# Designing a nanobody against a Methylocystis universal stress protein

Target, a universal stress protein from Methylocystis (possibly one domain of it): MLGKILLPVDLTQPEMTKLAIDQAKELASAFNCDFRLVNVQSLIPISFFDYVPQDFDSRIRQGLEEEIAAIAQEIGCGPDRISTKVLFGPVYHKLLEEAETWGADLILLCSHKPGMDRFLIGSTADAIVQHAKCSVWVVRAAR

Starting nanobody (both chains are numbered sequentially): DVQLVESGGGLVQPGGSLRLSCAASESIASFKFMAWYRQGPGEQRELVAVIFDDDDAYYADSVKGRFTISRDNAKNMVYLLMSNLRPEDTAVYYCNRFNRGPWGQGTQVTVSS

Co-folded model of the target and the binder:
């Protein structure tokens, strides 16, 4: 049974985000499952200062969480079935850590569009598939 | 999606100054924050400066006191004024909505004697 689905969202890839939303809509209509949308910021806000100012961290988190919440609403399955989280650090490490801590049953990944030189899963997705302790579903964009 | 185009890079001597510009294809007045990043040769892209919608700005320790981020909502522009440039500032510079949307081509800054 699909109980808890971790849904990584890359805010630099709006087309892949749309694919993830469409897939989540289908799962939400077919199963009684919960989603956690996770954005991982890997471009290092923590080492930005000698000490991370609380104001900076909270303002960045709030702004990003608002954008992810808007994305989460597009799934349309109600707020009690969706949670959101912004994490800072190495992408695949933070996704795997969150999957374990939250107790995800499935990690739903979206891959880049196929092309002449893009037959493989991206490096982050590859690392997640290799190291995840739960099922991983890689969704590809249609051609 | 919002298109962001960086410009103003070039070759400059140590101690010199440059002003980078970021032109947005849409109004930036509603953006909660904008940022400048840079990527040196063989390095990962790193955050340099952030400006919020109330014009508060934050800087990486390596550029604090030398760089100033600003924005002009009427012109849909974000700027990075760089002064007292050092060879380690050599990089391709990018603007972005804090790692959101597509990255632009960037603008090359080269600091050498």
């Amino acid at each position: 049974m699909l109980g808890k689905i971790l849904l990584p969202v890359d805010l630099t890839q709006p087309e892949m985000t749309k694919l993830a939303i469409d897939q989540a809509k289908e799962l939400a209509s077919a199963f009684n499952c919960d989603f956690r949308l996770v954005n991982v910021q890997s471009l290092i806000p923590i080492s930005f200062f000698d000490y991370v100012p609380q104001d900076f961290d909270s303002r960045i988190r709030q702004g990003l969480e608002e954008e992810i919440a808007a994305i989460a609403q597009e799934i349309g399955c109600g707020p009690d079935r969706i949670s959101t989280k912004v994490l800072f650090g190495p992408v695949y490490h933070k996704l795997l850590e969150e999957a374990e801590t939250w107790g995800a049953d499935l990690i739903l990944l979206c891959s880049h569009k196929p092309g002449m030189d893009r037959f493989l899963i991206g490096s982050t997705a590859d690392a997640i598939v290799q190291h995840a302790k739960c099922s991983v579903w890689v969704v590809r964009a249609a051609r | 999606d919002v298109q962001l185009v960086e410009s103003g890079g070039g070759l400059v001597q140590p101690g010199g100054s440059l002003r980078l510009s970021c032109a947005a294809s849409e109004s930036i007045a509603s953006f909660k924050f904008m940022a400048w990043y840079r990527q040196g040769p063989g390095e990962q892209r790193e955050l340099v400066a952030v400006i919020f919608d109330d014009d508060d700005a934050y800087y990486a320790d390596s550029v604090k006191g030398r760089f100033t981020i600003s924005r002009d909502n009427a012109k849909n522009m974000v700027y990075l004024l760089m002064s007292n440039l050092r060879p380690e500032d050599t990089a391709v510079y990018y603007c972005n909505r804090f790692n959101r949307g597509p990255w632009g081509q960037g603008t090359q800054v080269t600091v050498s004697s």

All structures and binding outcomes here are computed predictions, with no measurements behind them.

## The CDR3 edge

Round 1. Does N99→S undermine what the starting nanobody, our reference, does well?

Result: No, it is predicted to keep pace, and the reference stays. Binder N99 only grazes target L11, T12, Q41 and L43, and serine grazes S42 and L43. The pose shifts, with binder K32 gaining contacts while Y37 and W103 lose target L43, perhaps an even trade.

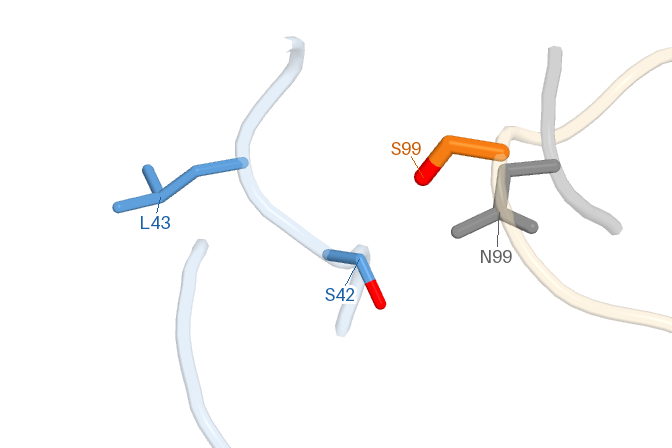
N99→S near target S42 and L43, with the old binder overlaid on the new pose (old side chain gray, new orange, target blue). Only one of the repeated predictions is pictured each time, with dashes for its possible hydrogen bonds; the description keeps to bonds found in a majority of the models.

## CDR2 and the target's F56 helix

Round 2. Is binding preserved with F52→V?

Result: No, predicted binding is reduced. Binder F52 rests against target F56, R59 and I60. The variant cannot be placed reliably, but valine may be too short to reach this patch.

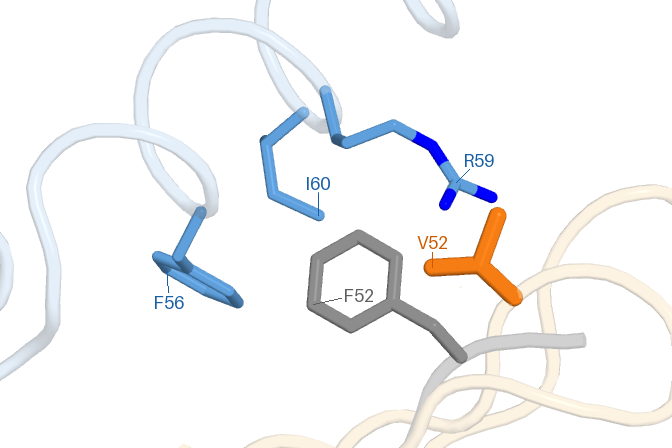
F52→V with target F56, R59 and I60.

Round 3. Is F52→Y worth synthesizing for tighter binding?

Result: No, it is predicted to bind worse. Tyrosine keeps the ring and adds a hydroxyl, which may be awkward beside target F56 and I60. No dependable pose emerges to check this.

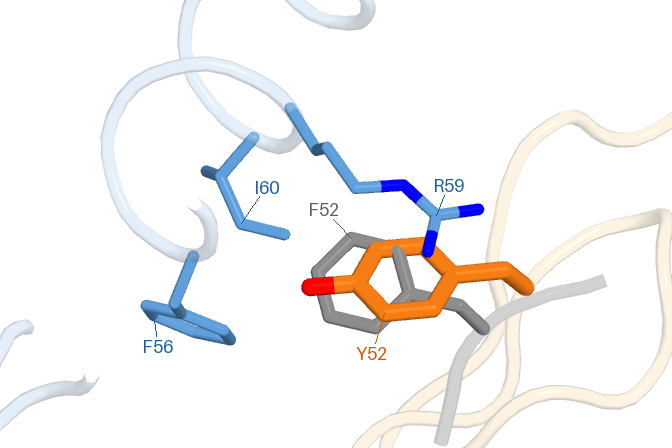
F52→Y with target F56, R59 and I60.

Round 4. Does Y58→E retain less affinity than the reference?

Result: No, it is predicted to hold more, and becomes the reference. Binder Y58 hydrogen-bonds to target D55 and lies against F56. Glutamate gives up that bond but touches target F48, V52, P53 and F56. Elsewhere, binder L47 gains a backbone hydrogen bond with target L43, and W103 meets target T12. With no salt bridge from E58, a closer fit is a likelier explanation than charge.

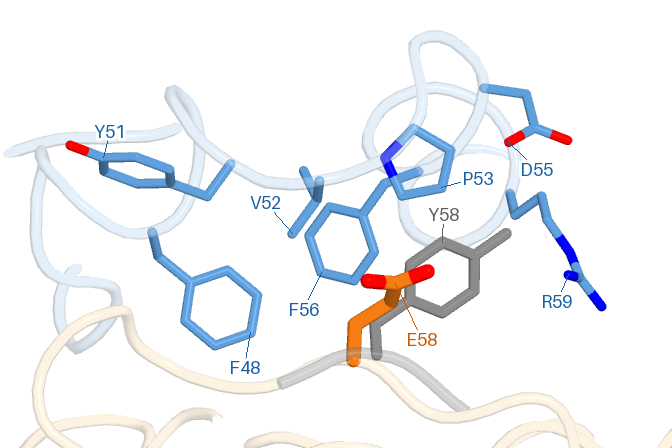
Y58→E with target F48, V52, P53, D55 and F56.

## CDR1 and CDR3 along the helix and loops

Round 5. How does F33→L affect the thermodynamic favourability of binding?

Result: It goes down in the prediction. In CDR1, F33 covers target I60, G63 and L64. Leucine keeps the last two and adds a backbone hydrogen bond to target E67, but loses I60, which binder V50 picks up. Binder E58 and R100 each lose a contact too. The broad ring probably fills this surface better.

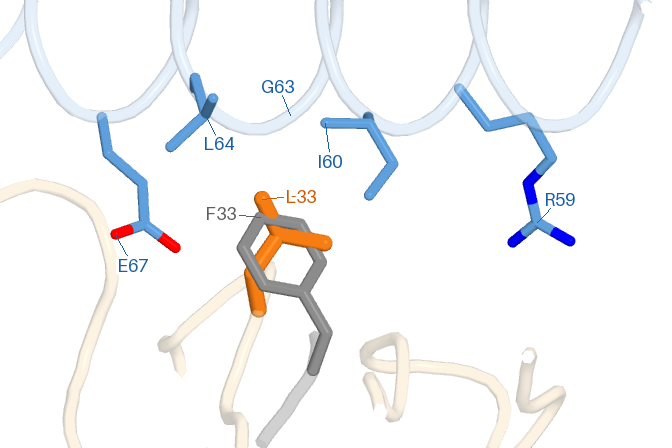
F33→L with target I60, G63, L64 and E67.

Round 6. Would N99→S improve the reference now that it carries E58?

Result: Probably not; it is predicted to be far worse. Asparagine still only brushes the target, yet the serine variant has no trustworthy pose. The contacts do not explain the difference from round 1.

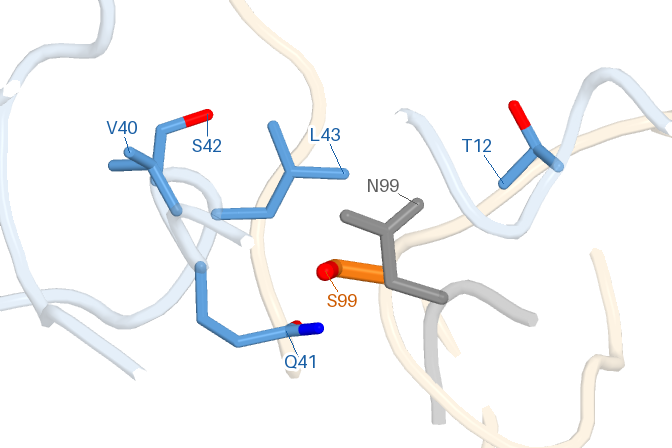
N99→S overlaid on the reference pose, near target T12, Q41, S42 and L43.

## The CDR2 face

Round 7. Does Y59→H undermine what the reference does well?

Result: Yes, it is predicted to weaken binding. Binder Y59 has only glancing contact with target F48 and V52, and the variant's placement is uncertain. The larger ring may support the nanobody's own structure, though the contacts cannot show this.

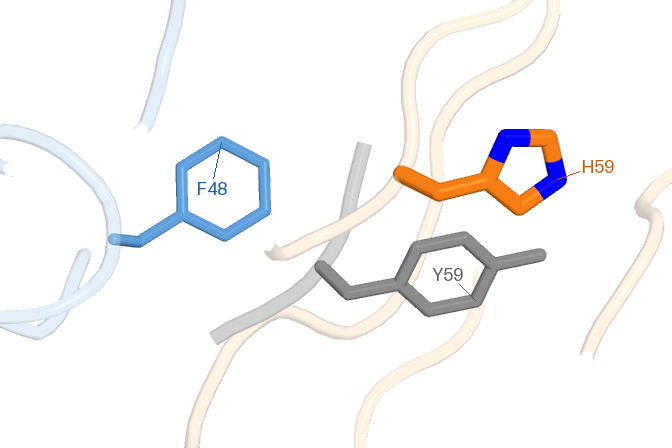
Y59→H near target F48.

Round 8. Is binding preserved when F52→Y is tried alongside E58?

Result: No, predicted binding falls steeply. Again no reliable pose replaces the packing of phenylalanine on target F56, R59 and I60, consistent with an unwelcome hydroxyl.

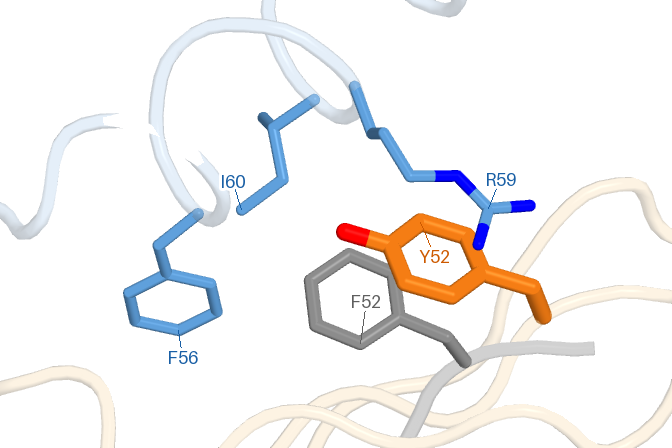
F52→Y beside target F56, R59 and I60.

## CDR3 and target E67

Round 9. Is R100→N worth making for tighter binding?

Result: No, it is expected to bind worse. Binder R100 forms a salt bridge with target E67 and lies against L11 and L64. Short, neutral asparagine merely skims target Q41 and S42. The pose shifts, and although binder D1 and K32 gain contacts, Y37 and L47 lose their hold on target L43. Both reach and charge probably matter.

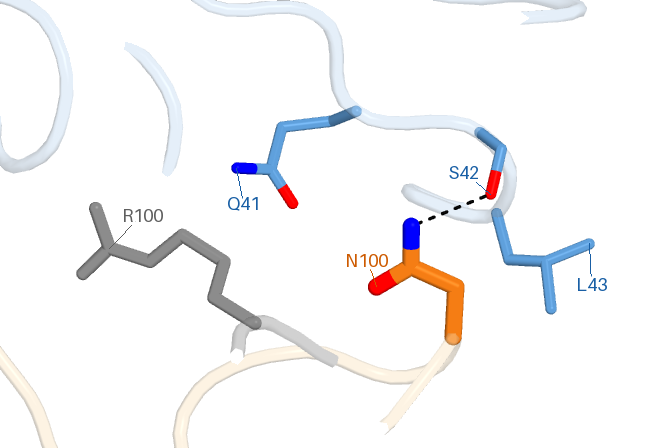
R100→N near target Q41, S42 and L43, with the old binder overlaid on the new pose.

## CDR2 between target F56 and R59

Round 10. Does F52→L retain less affinity than the reference?

Result: No, its predicted affinity is higher, and it becomes the reference. Leucine keeps target F56 and R59 while releasing I60. Binder D53 gains a salt bridge with target R59, and D56 settles against target F56, although A60, F98 and R100 each lose a contact. Slimmer than phenylalanine but longer than valine, leucine may let its neighbours approach while preserving nonpolar packing.

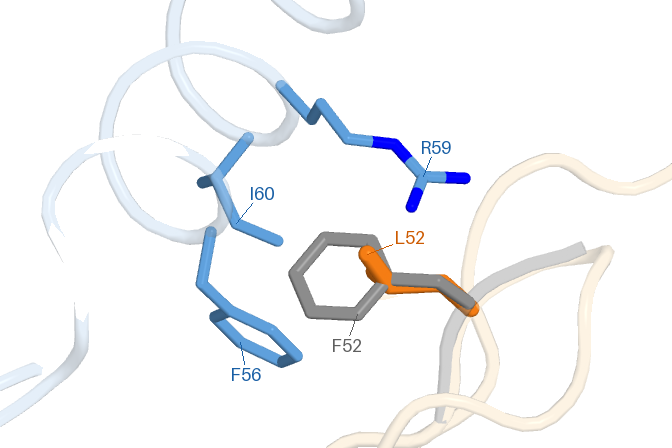
F52→L with target F56, R59 and I60.

Round 11. How does L52→N affect the favourability of binding?

Result: It drops sharply in the prediction, with no convincing pose. Asparagine is close to leucine in size, so its polar amide is the likely problem against target F56 and the hydrocarbon stem of R59.

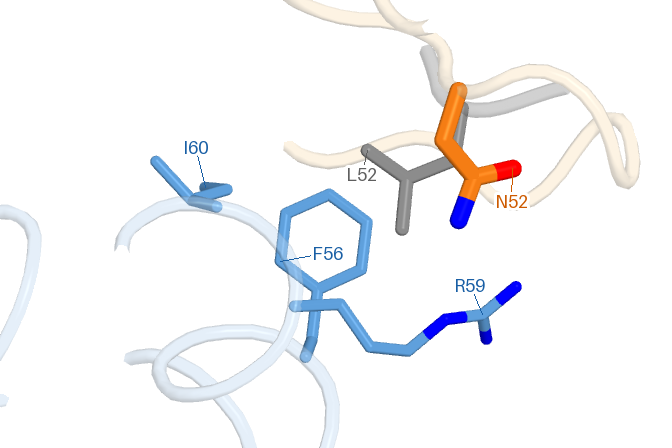
L52→N with target F56, R59 and I60.

## CDR3 and its neighbours on the target

Round 12. Would N99→S improve the reference carrying L52 and E58?

Result: Probably not; predicted binding looks unchanged, so N99 stays. Serine replaces faint contacts with a hydrogen bond to target Q41. Binder P102 gains target P14 while R100 loses target L11, and these changes may cancel.

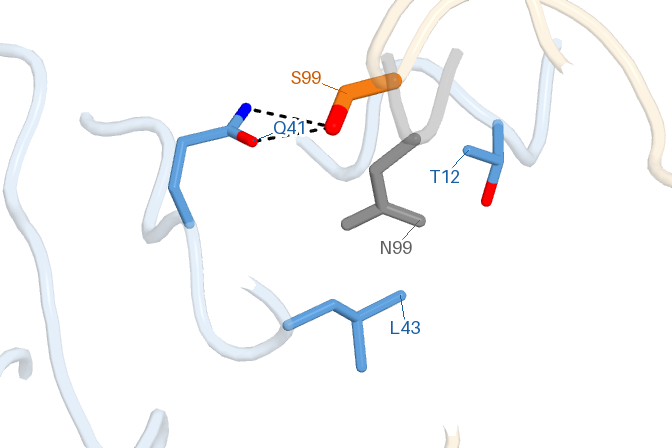
N99→S with target T12, Q41 and L43.

Round 13. Does G101→N undermine what the reference does well?

Result: Yes, the predicted loss is large. Binder G101 makes a backbone-to-backbone hydrogen bond with target L11. Asparagine instead presses on target T12 and bonds to its backbone. Glycine's flexibility and lack of a side chain probably permit a close approach that the new contacts cannot replace.

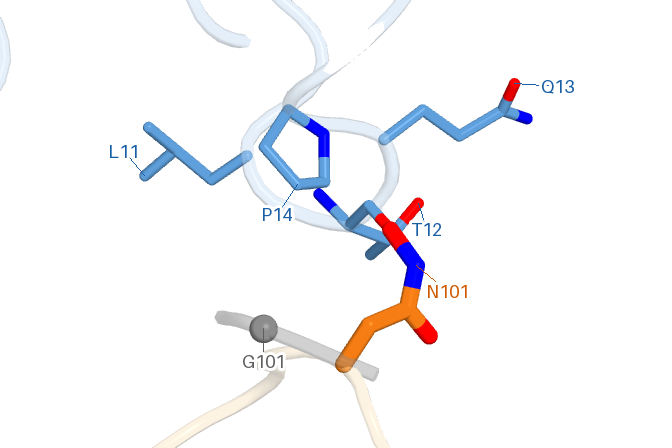
G101→N with target L11, T12, Q13 and P14.

Round 14. Is binding preserved with F98→H?

Result: Preserved and improved, by prediction, making this the reference. Binder F98 sits against target I44, I60 and L64. Histidine instead lies on target G63 and E67, hydrogen-bonding to E67. Binder K32 gains packing on target Q62, G63 and E66, while L47 loses its backbone bond to target L43 and R100 loses target L11. A ring that can donate a hydrogen bond seems to suit this acidic stretch of helix.

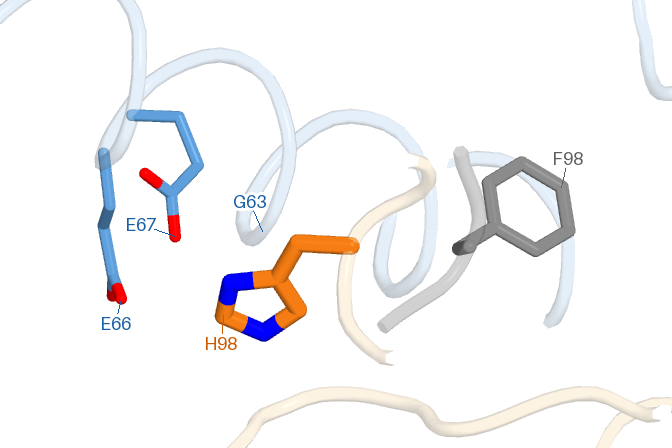
F98→H with target G63, E66 and E67, the old binder overlaid on the new pose.

Round 15. Is N99→F worth synthesizing for tighter binding?

Result: No, it is predicted to bind far worse. In this reference, N99 hydrogen-bonds to target Q41 and touches L43. Phenylalanine contacts target Q41, I44 and L64 but cannot make that bond. Binder L47 also loses target I44 and P45, and K32 loses Q62, suggesting that the bulk disturbs the wider fit.

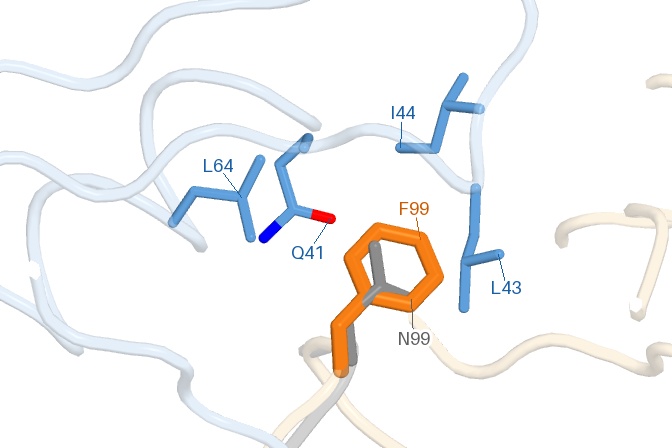
N99→F with target Q41, L43, I44 and L64.

## The CDR1 and CDR2 side chains

Round 16. Does F33→Y retain less affinity than the reference?

Result: Yes, much less is predicted, and no reliable pose is found. Binder F33 lies on target I60, G63 and L64, a nonpolar surface that may offer a hydroxyl neither room nor a partner.

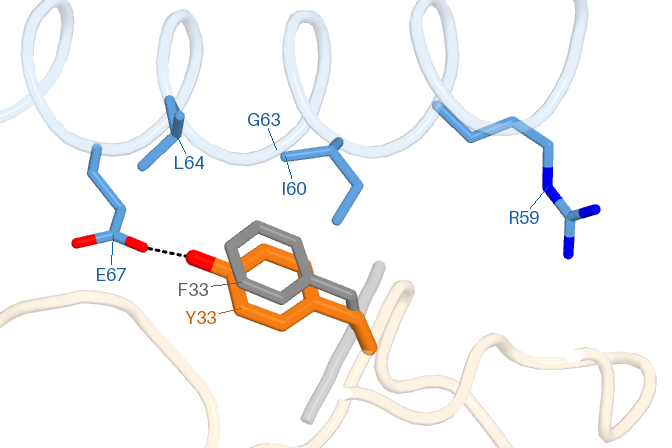
F33→Y with target I60, G63 and L64.

Round 17. How does Y59→F affect the favourability of binding?

Result: It is essentially unaffected in the prediction, so Y59 stays. Both rings just brush target F48. Given the histidine result, the six-membered ring seems to matter more than the hydroxyl.

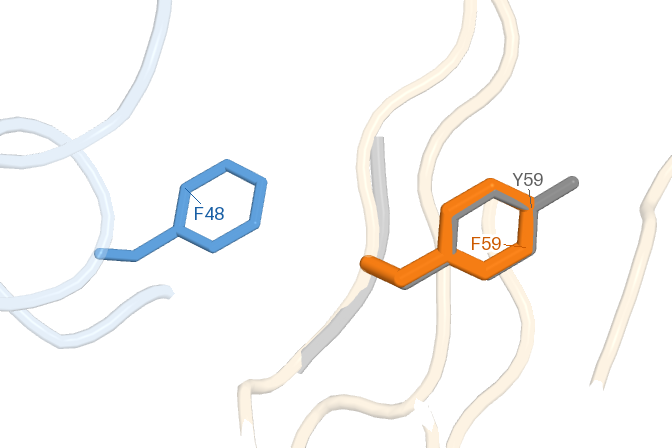
Y59→F near target F48.

Round 18. Would L52→Y make the binder better?

Result: Probably not; it is predicted to be far worse. Leucine packs against target F56 and R59, whereas the tyrosine variant again has no dependable pose. Added bulk and polarity may both contribute.

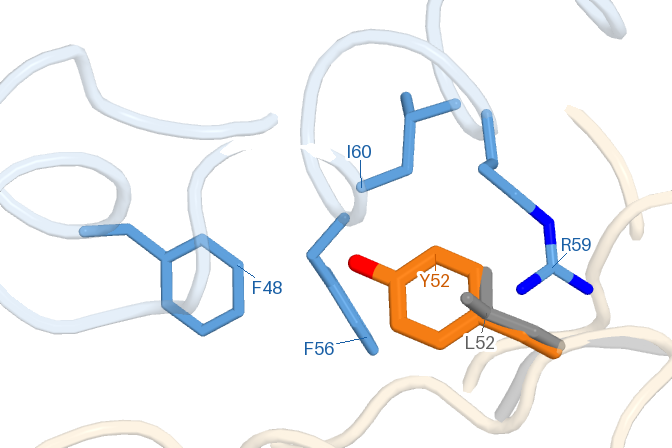
L52→Y overlaid on the reference pose, with target F48, F56, R59 and I60.

## The whole interface

The best design carries F52→L/Y58→E/F98→H. It is predicted to bind far better than the start, with moderate confidence in the modelled interface.

Final nanobody: DVQLVESGGGLVQPGGSLRLSCAASESIASFKFMAWYRQGPGEQRELVAVILDDDDAEYADSVKGRFTISRDNAKNMVYLLMSNLRPEDTAVYYCNRHNRGPWGQGTQVTVSS

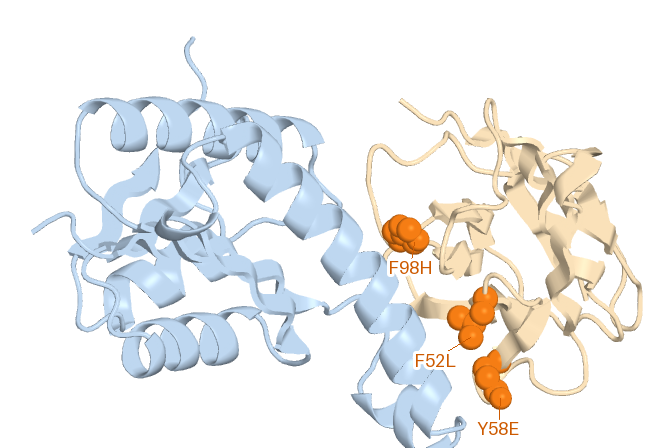
The final complex, with the target pale blue, the binder pale orange and the side chains changed from the start as orange spheres.

The predictions favor nonpolar packing on the target's helix, flanked by complementary charges. Binder position 33 does best with phenylalanine over target I60, G63 and L64, and position 52 with leucine against F56 and R59. Glutamate at binder 58 fits beside target F48, V52 and F56. Binder D53 and D54 pair with target R59, and K32 with E66. Target E67 takes salt bridges from binder R97 and R100 and a hydrogen bond from H98.

Along the target's loops, the predictions favor glycine at binder 101 for the backbone bond to L11, and a small polar residue at 99 near Q41, with asparagine safer than serine. Framework residues Y37, L47 and W103, never varied here, cover target L43 to F48.

The predictions disfavor tyrosine at binder 33 or 52, leucine at 33, valine or asparagine at 52, histidine at 59, a bulky ring at 99, and asparagine in place of R100 or G101.